Notebook: nanobody substitutions against a DUF4259 domain protein

The target is a DUF4259 domain-containing protein from Micrococcaceae, possibly one domain of a longer chain. DUF marks a domain of unknown function.

Target sequence: MLGSATLALIAARASWLIGQNAAAAAISAATDALVDGHDGRALRELAGVSAHINVFQLGVLIDDALKELGVATGDMTKDDAQLVAAYYYASQAIEGTMPVRELASWAHRVVGHEGHPIAQELVELDDAYDAYDGWGGEPDARQVVMSFMDAAGPEIQKWMRPGAASQ

The site is mostly helical. It offers small residues (A24, A25, S28, A47, G48), a greasy patch (L34, V35) and charged residues (D32, R41, R44, E45), with D39 and T97 on loops.

The binder is a nanobody of 121 residues, numbered sequentially along the chain. It reaches the target through its three CDR loops and some framework residues.

Starting binder: QVQLVESGGGLVQAGGSLRLSCAASGFTFDNVAVWWYRQAPGKEREWVAAIVLGTGYTWYADSVKGRFTISRDNAKNTVYLQMNSLKPEDTAVYYCNVRRSSGGVIREDYWGQGTQVTVSA

A model of the two together, with the target as the first chain:
Amino acid sequence: MLGSATLALIAARASWLIGQNAAAAAISAATDALVDGHDGRALRELAGVSAHINVFQLGVLIDDALKELGVATGDMTKDDAQLVAAYYYASQAIEGTMPVRELASWAHRVVGHEGHPIAQELVELDDAYDAYDGWGGEPDARQVVMSFMDAAGPEIQKWMRPGAASQ
Amino acid sequence: QVQLVESGGGLVQAGGSLRLSCAASGFTFDNVAVWWYRQAPGKEREWVAAIVLGTGYTWYADSVKGRFTISRDNAKNTVYLQMNSLKPEDTAVYYCNVRRSSGGVIREDYWGQGTQVTVSA
Repeated sequence: MLGSATLALIAARASWLIGQNAAAAAISAATDALVDGHDGRALRELAGVSAHINVFQLGVLIDDALKELGVATGDMTKDDAQLVAAYYYASQAIEGTMPVRELASWAHRVVGHEGHPIAQELVELDDAYDAYDGWGGEPDARQVVMSFMDAAGPEIQKWMRPGAASQ
Repeated sequence: QVQLVESGGGLVQAGGSLRLSCAASGFTFDNVAVWWYRQAPGKEREWVAAIVLGTGYTWYADSVKGRFTISRDNAKNTVYLQMNSLKPEDTAVYYCNVRRSSGGVIREDYWGQGTQVTVSA
């Protein structure tokens, strides 16, 4: 099973690939990895950089830090990255660390109605929130998020697979 | 409210030593990293040393490894940077940083005001 810091860094790589600002997420994930006892030159450097780091330098550091964690993401396409990022944020929403409304808004803005077909139920969830102003839909919204994760999981499991923690 | 206060900076000749202190208040020690950064005039801020408060695990930038030692005193809620064999290129304002993150998001990111270290040739 991949540790939570490693999953966060994979999601940051995905965000970077689809043109999102991944610096804060990557710095946080690298910090968490070091706090969890992982080590490596790229992890140390990434955890310590400014959030204003050059986007190309950021990409190199993320890739190198993922290599130090034993993860390859070089074969991830932009379509794959939409699902990987959405899946990670969906997991945060289920855990209660990200509001579902925020996930839906992100999906509409970043994936959009022309984006990955599997993520469309998250995009449409944002439309539902907009239509009902103050709708509140957390119980219904949770089921939409879980349905998305069930559909997306098989498609991106090679990057986001929860494997058994080695200890 | 979280406050970080650095002290111990000053003027020292090359080869000398200084000990910087970062006294913290307003937060609870747990899985958090404390960093020392420095910024020389006209340069970007760079990290030099870090410690995980919960485990005591430490790491250093190559430029200071073997010369600087970061440590903690839980009773005083203070982190130290022992700087030995100082060189003129160590001249900078030194900053203490505490950050706490979860789920790939930095939740808290606090900086002190800095303390000047000047190393004369």

In the starting model, binder W35 and Y37 lie against target A47 and G48, W59 covers L34 and R44, and D62 pairs with R41. Each round substitutes residues in the best design so far, called the reference. Structures and outcomes alike are a prediction model's opinion of the interface; nothing here is measured at the bench.

Round 1. V34→I + R99→K, in CDR1 and CDR3. For this variant, the interface with the target is predicted to bind better, and it becomes the reference. Position 34 has no steady target contact before or after. The R99 side chain hydrogen-bonds to the backbone of target A47; K99 instead rests on I27. The pose shifts, and Y37 loses its packing on G48 while S101 loses hydrogen bonds to S28 and D32. The listed contacts don't explain the gain, and the two substitutions can't be separated.

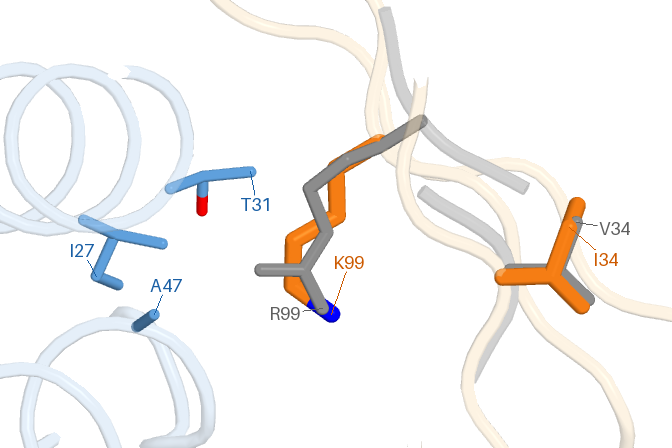
Close-up of V34→I and R99→K, with the old side chains gray, the new ones orange and target residues I27, T31 and A47 blue. Throughout, dashed lines are the polar contacts of just the one model drawn; the text follows the consensus of the predictions, so the two can differ.

Round 2. W35→N + V52→L, in CDR1 and CDR2. This variant is built from the reference. Toward the target, it is predicted to be much the weaker binder, so the reference stays. W35 packs on target A47 and G48, and V52 on V35. With both changed, the model finds no placement it trusts. Leucine is still greasy, so the likelier problem is a small polar asparagine in place of a broad aromatic ring, though the pair doesn't prove it.

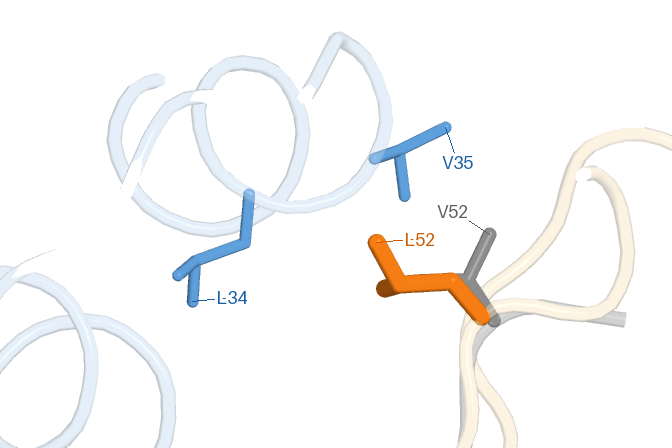
Close-up of V52→L, the variant laid onto the earlier design's pose, with target residues L34 and V35.

Round 3. W59→F + R107→Y, in CDR2 and CDR3. Binding to the target, given this pair, is predicted to drop a long way; the reference stays. F59 still packs on target L34 and R44, and adds D39. Y107 keeps R107's contact with S28 but loses T31 and the salt bridge with D32. The pose shifts: W35 gains L34, S101 regains its bond to S28, G103 gains a backbone hydrogen bond to Y88, and Y57 loses its bond to R44. The missing charge pair may be the larger cost, but the round doesn't isolate it.

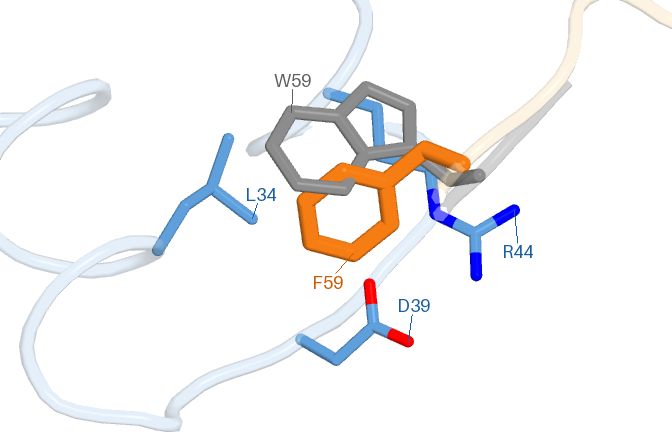
Close-up of W59→F, with target residues L34, D39 and R44.

Round 4. Y57→K + K99→N + G104→P, one in CDR2 and two in CDR3. Together they yield a binder that, compared to the reference, is predicted to grip the target less firmly, and they are dropped. Y57 hydrogen-bonds to target D39 and R44. K57 forms a salt bridge with D39 but puts a like charge close to R44, a plausible penalty. N99 trades packing on I27 for a hydrogen bond to S28, and P104 packs on Y88, Y89, Q92 and M98. As the pose shifts, W47 loses its packing on R44 and E45. New contacts alone don't rescue the trio.

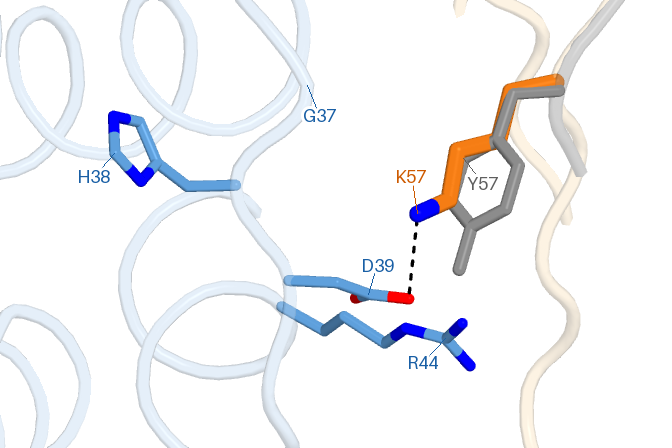
Close-up of Y57→K, with target residues G37, H38, D39 and R44.

Round 5. W59→D, alone in CDR2. My guess, from the model, is that this substitution weakens binding severely; the reference stays. W59 packs on target L34 and R44, and with aspartate there the model has no dependable pose. An acid could in principle suit R44, but it is small and charged, a poor stand-in for an aromatic ring over L34. Since nothing else changes, the predicted loss belongs to this position.

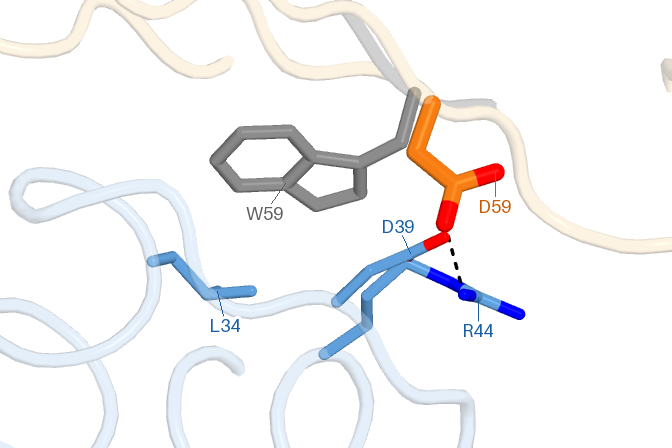
Close-up of W59→D, with target residues L34, D39 and R44.

Round 6. V32→I + K99→N, in CDR1 and CDR3. For this variant, the interface with the target is predicted to bind far worse, and the reference stays. Position 32 only grazes target V35, as valine or isoleucine. K99 packs on I27, while N99 just skims I27, S28 and T31, perhaps because its side chain is shorter. The pose shifts: Y37 gains G48, V105 gains M98 and R107 gains A24, while W47 loses E45. These changes don't account for so large a drop.

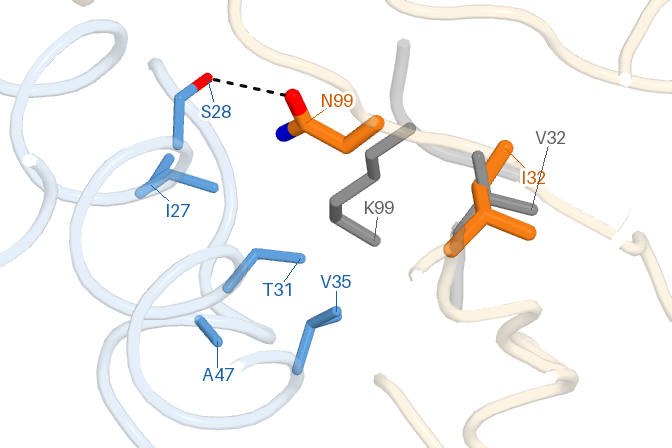
Close-up of V32→I and K99→N, with target residues I27, S28, T31, V35 and A47.

Round 7. G104→N + R107→W, both in CDR3. This variant also starts from the reference. Toward the target, it is predicted to be the weaker binder, and it is set aside. G104 makes only slight contact with target T97, and N104 makes none that lasts. R107 packs on S28 and T31 and pairs with D32; W107 holds no steady contact. Tryptophan brings size but no positive charge for D32, which probably hurts, though G104→N changes too.

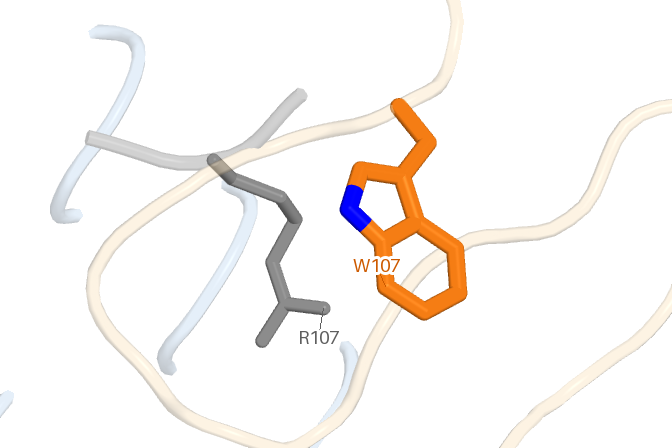
Close-up of R107→W, the old binder laid onto the new pose, with no target residue close enough to be drawn.

Round 8. V32→I + A33→Y + W59→E, two in CDR1 and one in CDR2. Binding to the target, given all three, is predicted to fall sharply; the reference stays. V32 and A33 touch target V35 only lightly, whereas W59 packs on L34 and R44. No trustworthy pose emerges. The acid at 59 is the natural suspect, as it again removes the aromatic surface, but a bulky tyrosine at 33 could contribute.

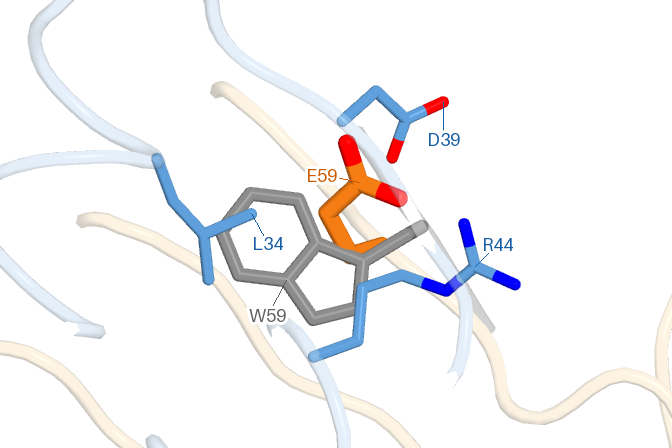
Close-up of W59→E, with target residues L34, D39 and R44.

Round 9. W35→S + Y57→K, in CDR1 and CDR2. The pair yields a binder that, compared to the reference, is predicted to grip the target far less firmly, and it is not kept. W35 packs on target A47 and G48; Y57 hydrogen-bonds to D39 and R44. The model can't place the variant reliably. Serine is too small to replace tryptophan's surface, and lysine brings a positive charge towards R44. Either could matter.

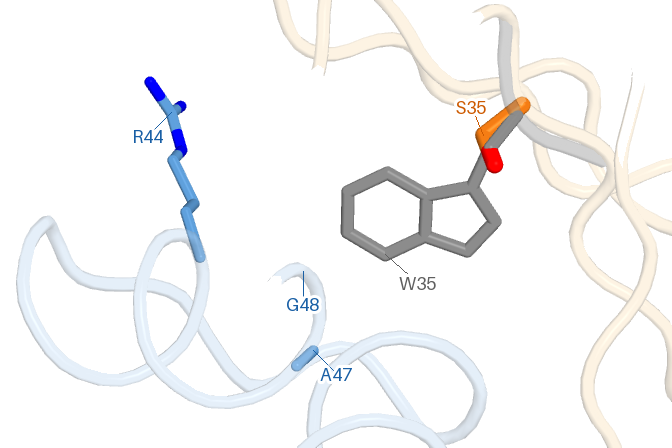
Close-up of W35→S, the variant laid onto the earlier design's pose, with target residues R44, A47 and G48.

Round 10. A33→L, alone in CDR1. My guess, following the model, is that this substitution strengthens binding, and it joins the reference. A33 only brushes target V35, while L33 packs on T31, likely because the side chain is larger. S101 regains hydrogen bonds to S28 and D32, although W47 loses its packing on R44 and E45. With a single substitution, the predicted gain can be credited to it.

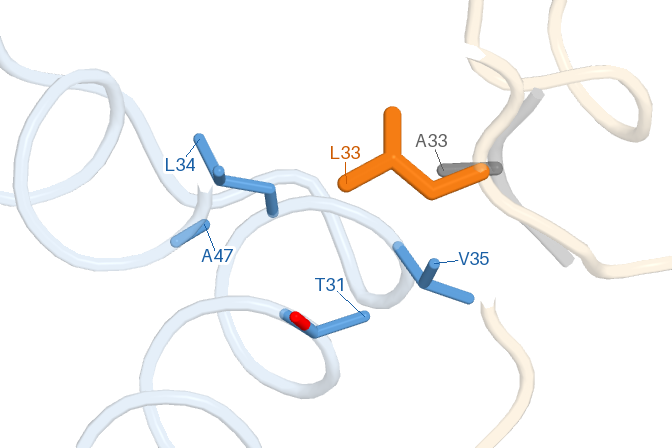
Close-up of A33→L, with target residues T31, L34, V35 and A47.

Round 11. V105→I, alone in CDR3. For this variant, the interface with the target is predicted to bind about the same, so the reference stays as it is. Position 105 hydrogen-bonds to target S28 through its own backbone, before and after. That fits the level result: the side chain changes only modestly, from one greasy residue to another, and the bond doesn't depend on it.

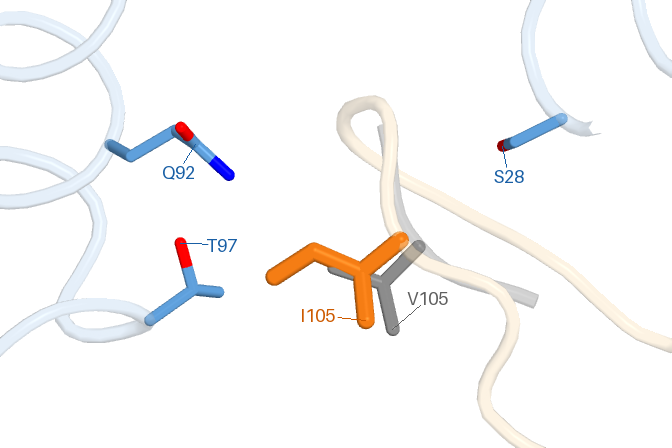
Close-up of V105→I, with target residues S28, Q92 and T97.

Round 12. W59→A + G103→L, in CDR2 and CDR3. The variant is made from the reference. Toward the target, it is predicted to be by far the weaker binder, and it is dropped. W59 packs on target L34 and R44; G103 merely grazes Y88 and Q92. The variant has no pose the model stands behind. Alanine is greasy but tiny, so lost surface at 59 is a reasonable inference, with leucine at 103 not ruled out.

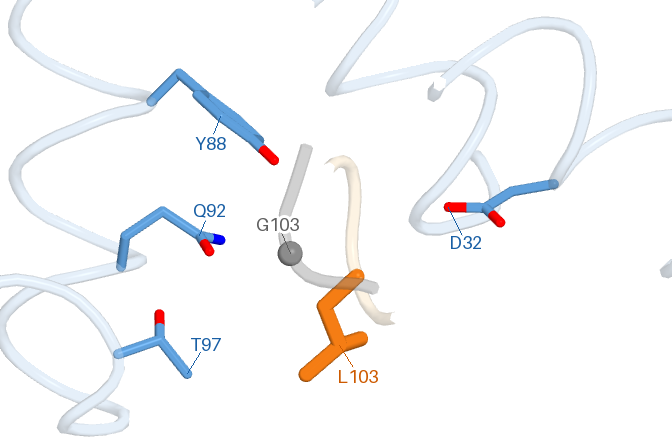
Close-up of G103→L, with target residues D32, Y88, Q92 and T97.

Round 13. N31→K + L33→T + S101→P, two in CDR1 and one in CDR3. Binding to the target, given these three, is predicted to rise, and all are carried forward. K31 still packs on target V35, and T33 still packs on T31. P101 gives up S101's contacts with S28 and D32. The pose shifts: Y37 gains G48, W47 gains R44 and K99 gains T31, while V105 loses its backbone bond to S28 and I106 leaves I27 and S28. The contacts cut both ways, so no one substitution earns the credit.

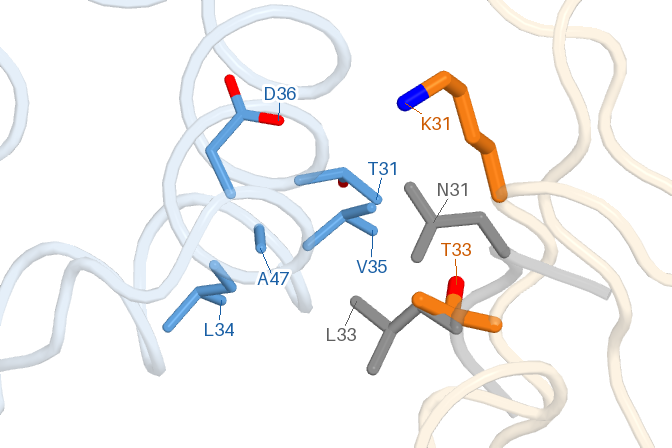
Close-up of N31→K and L33→T, with target residues T31, L34, V35, D36 and A47.

Round 14. K31→D + W59→S, in CDR1 and CDR2. The two yield a binder that, compared to the reference, is predicted to grip the target far less firmly; the reference stays. K31 packs on target V35, and W59 on L34 and R44. No pose is convincing. Serine is small and polar where a broad ring sat, which probably costs most, but the charge reversal at 31 is untested by itself.

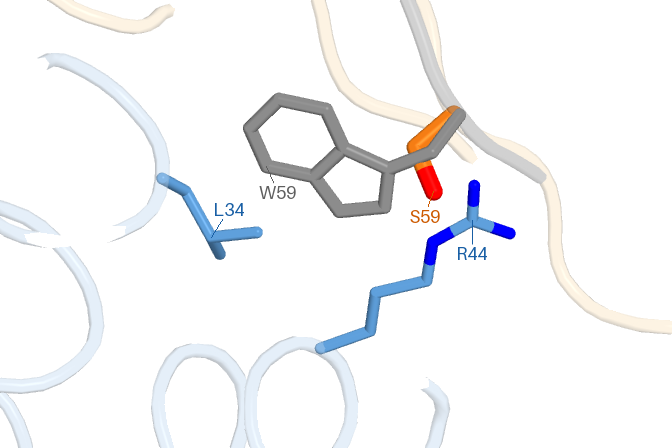
Close-up of W59→S, the variant laid onto the earlier design's pose, with target residues L34 and R44.

Round 15. Y57→K + W59→N + G103→D, two in CDR2 and one in CDR3. My guess, again the model's, is that this trio weakens binding greatly, and it is not kept. Y57 bonds to and packs on target D39, W59 covers L34 and R44, and G103 barely meets T97. The variant can't be placed with confidence. Asparagine offers little surface for L34, a likely part of the problem, but three changes share the blame.

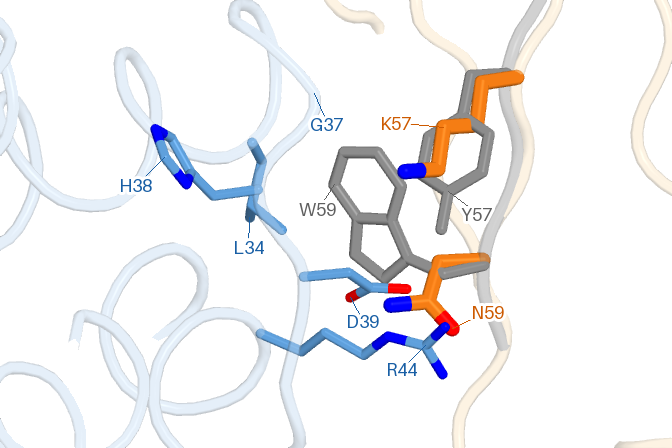
Close-up of Y57→K and W59→N, the variant laid onto the earlier design's pose, with target residues L34, G37, H38, D39 and R44.

Round 16. W35→I + G104→E, in CDR1 and CDR3. For this variant, the interface with the target is predicted to bind far worse, and the reference stands. W35 packs on target A47 and G48, while G104 only grazes T97. Again there is no reliable pose. Isoleucine is greasy but smaller and not aromatic, so grease alone may not suffice at 35; the new acid at 104 clouds the reading.

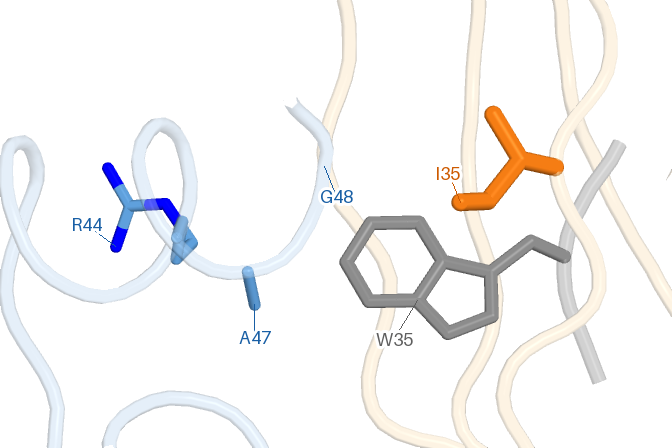
Close-up of W35→I, with target residues R44, A47 and G48.

The best design overall is the reference set in round 13. It carries N31→K, A33→T, V34→I, R99→K and S101→P relative to the start, and is predicted to bind far better than the starting binder.

Final binder: QVQLVESGGGLVQAGGSLRLSCAASGFTFDKVTIWWYRQAPGKEREWVAAIVLGTGYTWYADSVKGRFTISRDNAKNTVYLQMNSLKPEDTAVYYCNVKRPSGGVIREDYWGQGTQVTVSA

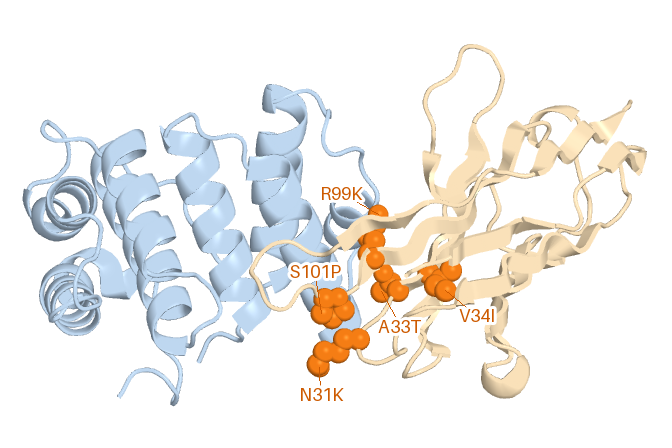
The whole final complex, target pale blue and binder pale orange, with the side chains that differ from the start as orange spheres.

What this target wants from a binder, as far as the predictions go, is broad aromatic surface first. W59 over target L34 and R44 is the clearest case: aspartate alone is predicted to ruin binding, and phenylalanine, glutamate, alanine, serine and asparagine all fall far behind in combinations. W35 against A47 and G48 looks similar, since asparagine, serine and isoleucine all do badly, though never alone.

Charge comes next. The predictions favor keeping R107 opposite D32, as both rounds that replace it are worse. They also favor tyrosine at 57, beside D39 and near R44; lysine there appears only in weaker combinations. D62 pairs with R41 and is untested.

In CDR1, position 33 favors a side chain that reaches T31: leucine beats alanine on its own, and threonine belongs to the best design. Lysine suits position 31 in that same combination. At 99, lysine appears in the best design, while asparagine appears only in weaker ones. V105 tolerates isoleucine. Avoid small or acidic replacements at 59, and be wary of substituting G103 or G104, whose changes have only been seen in losing company.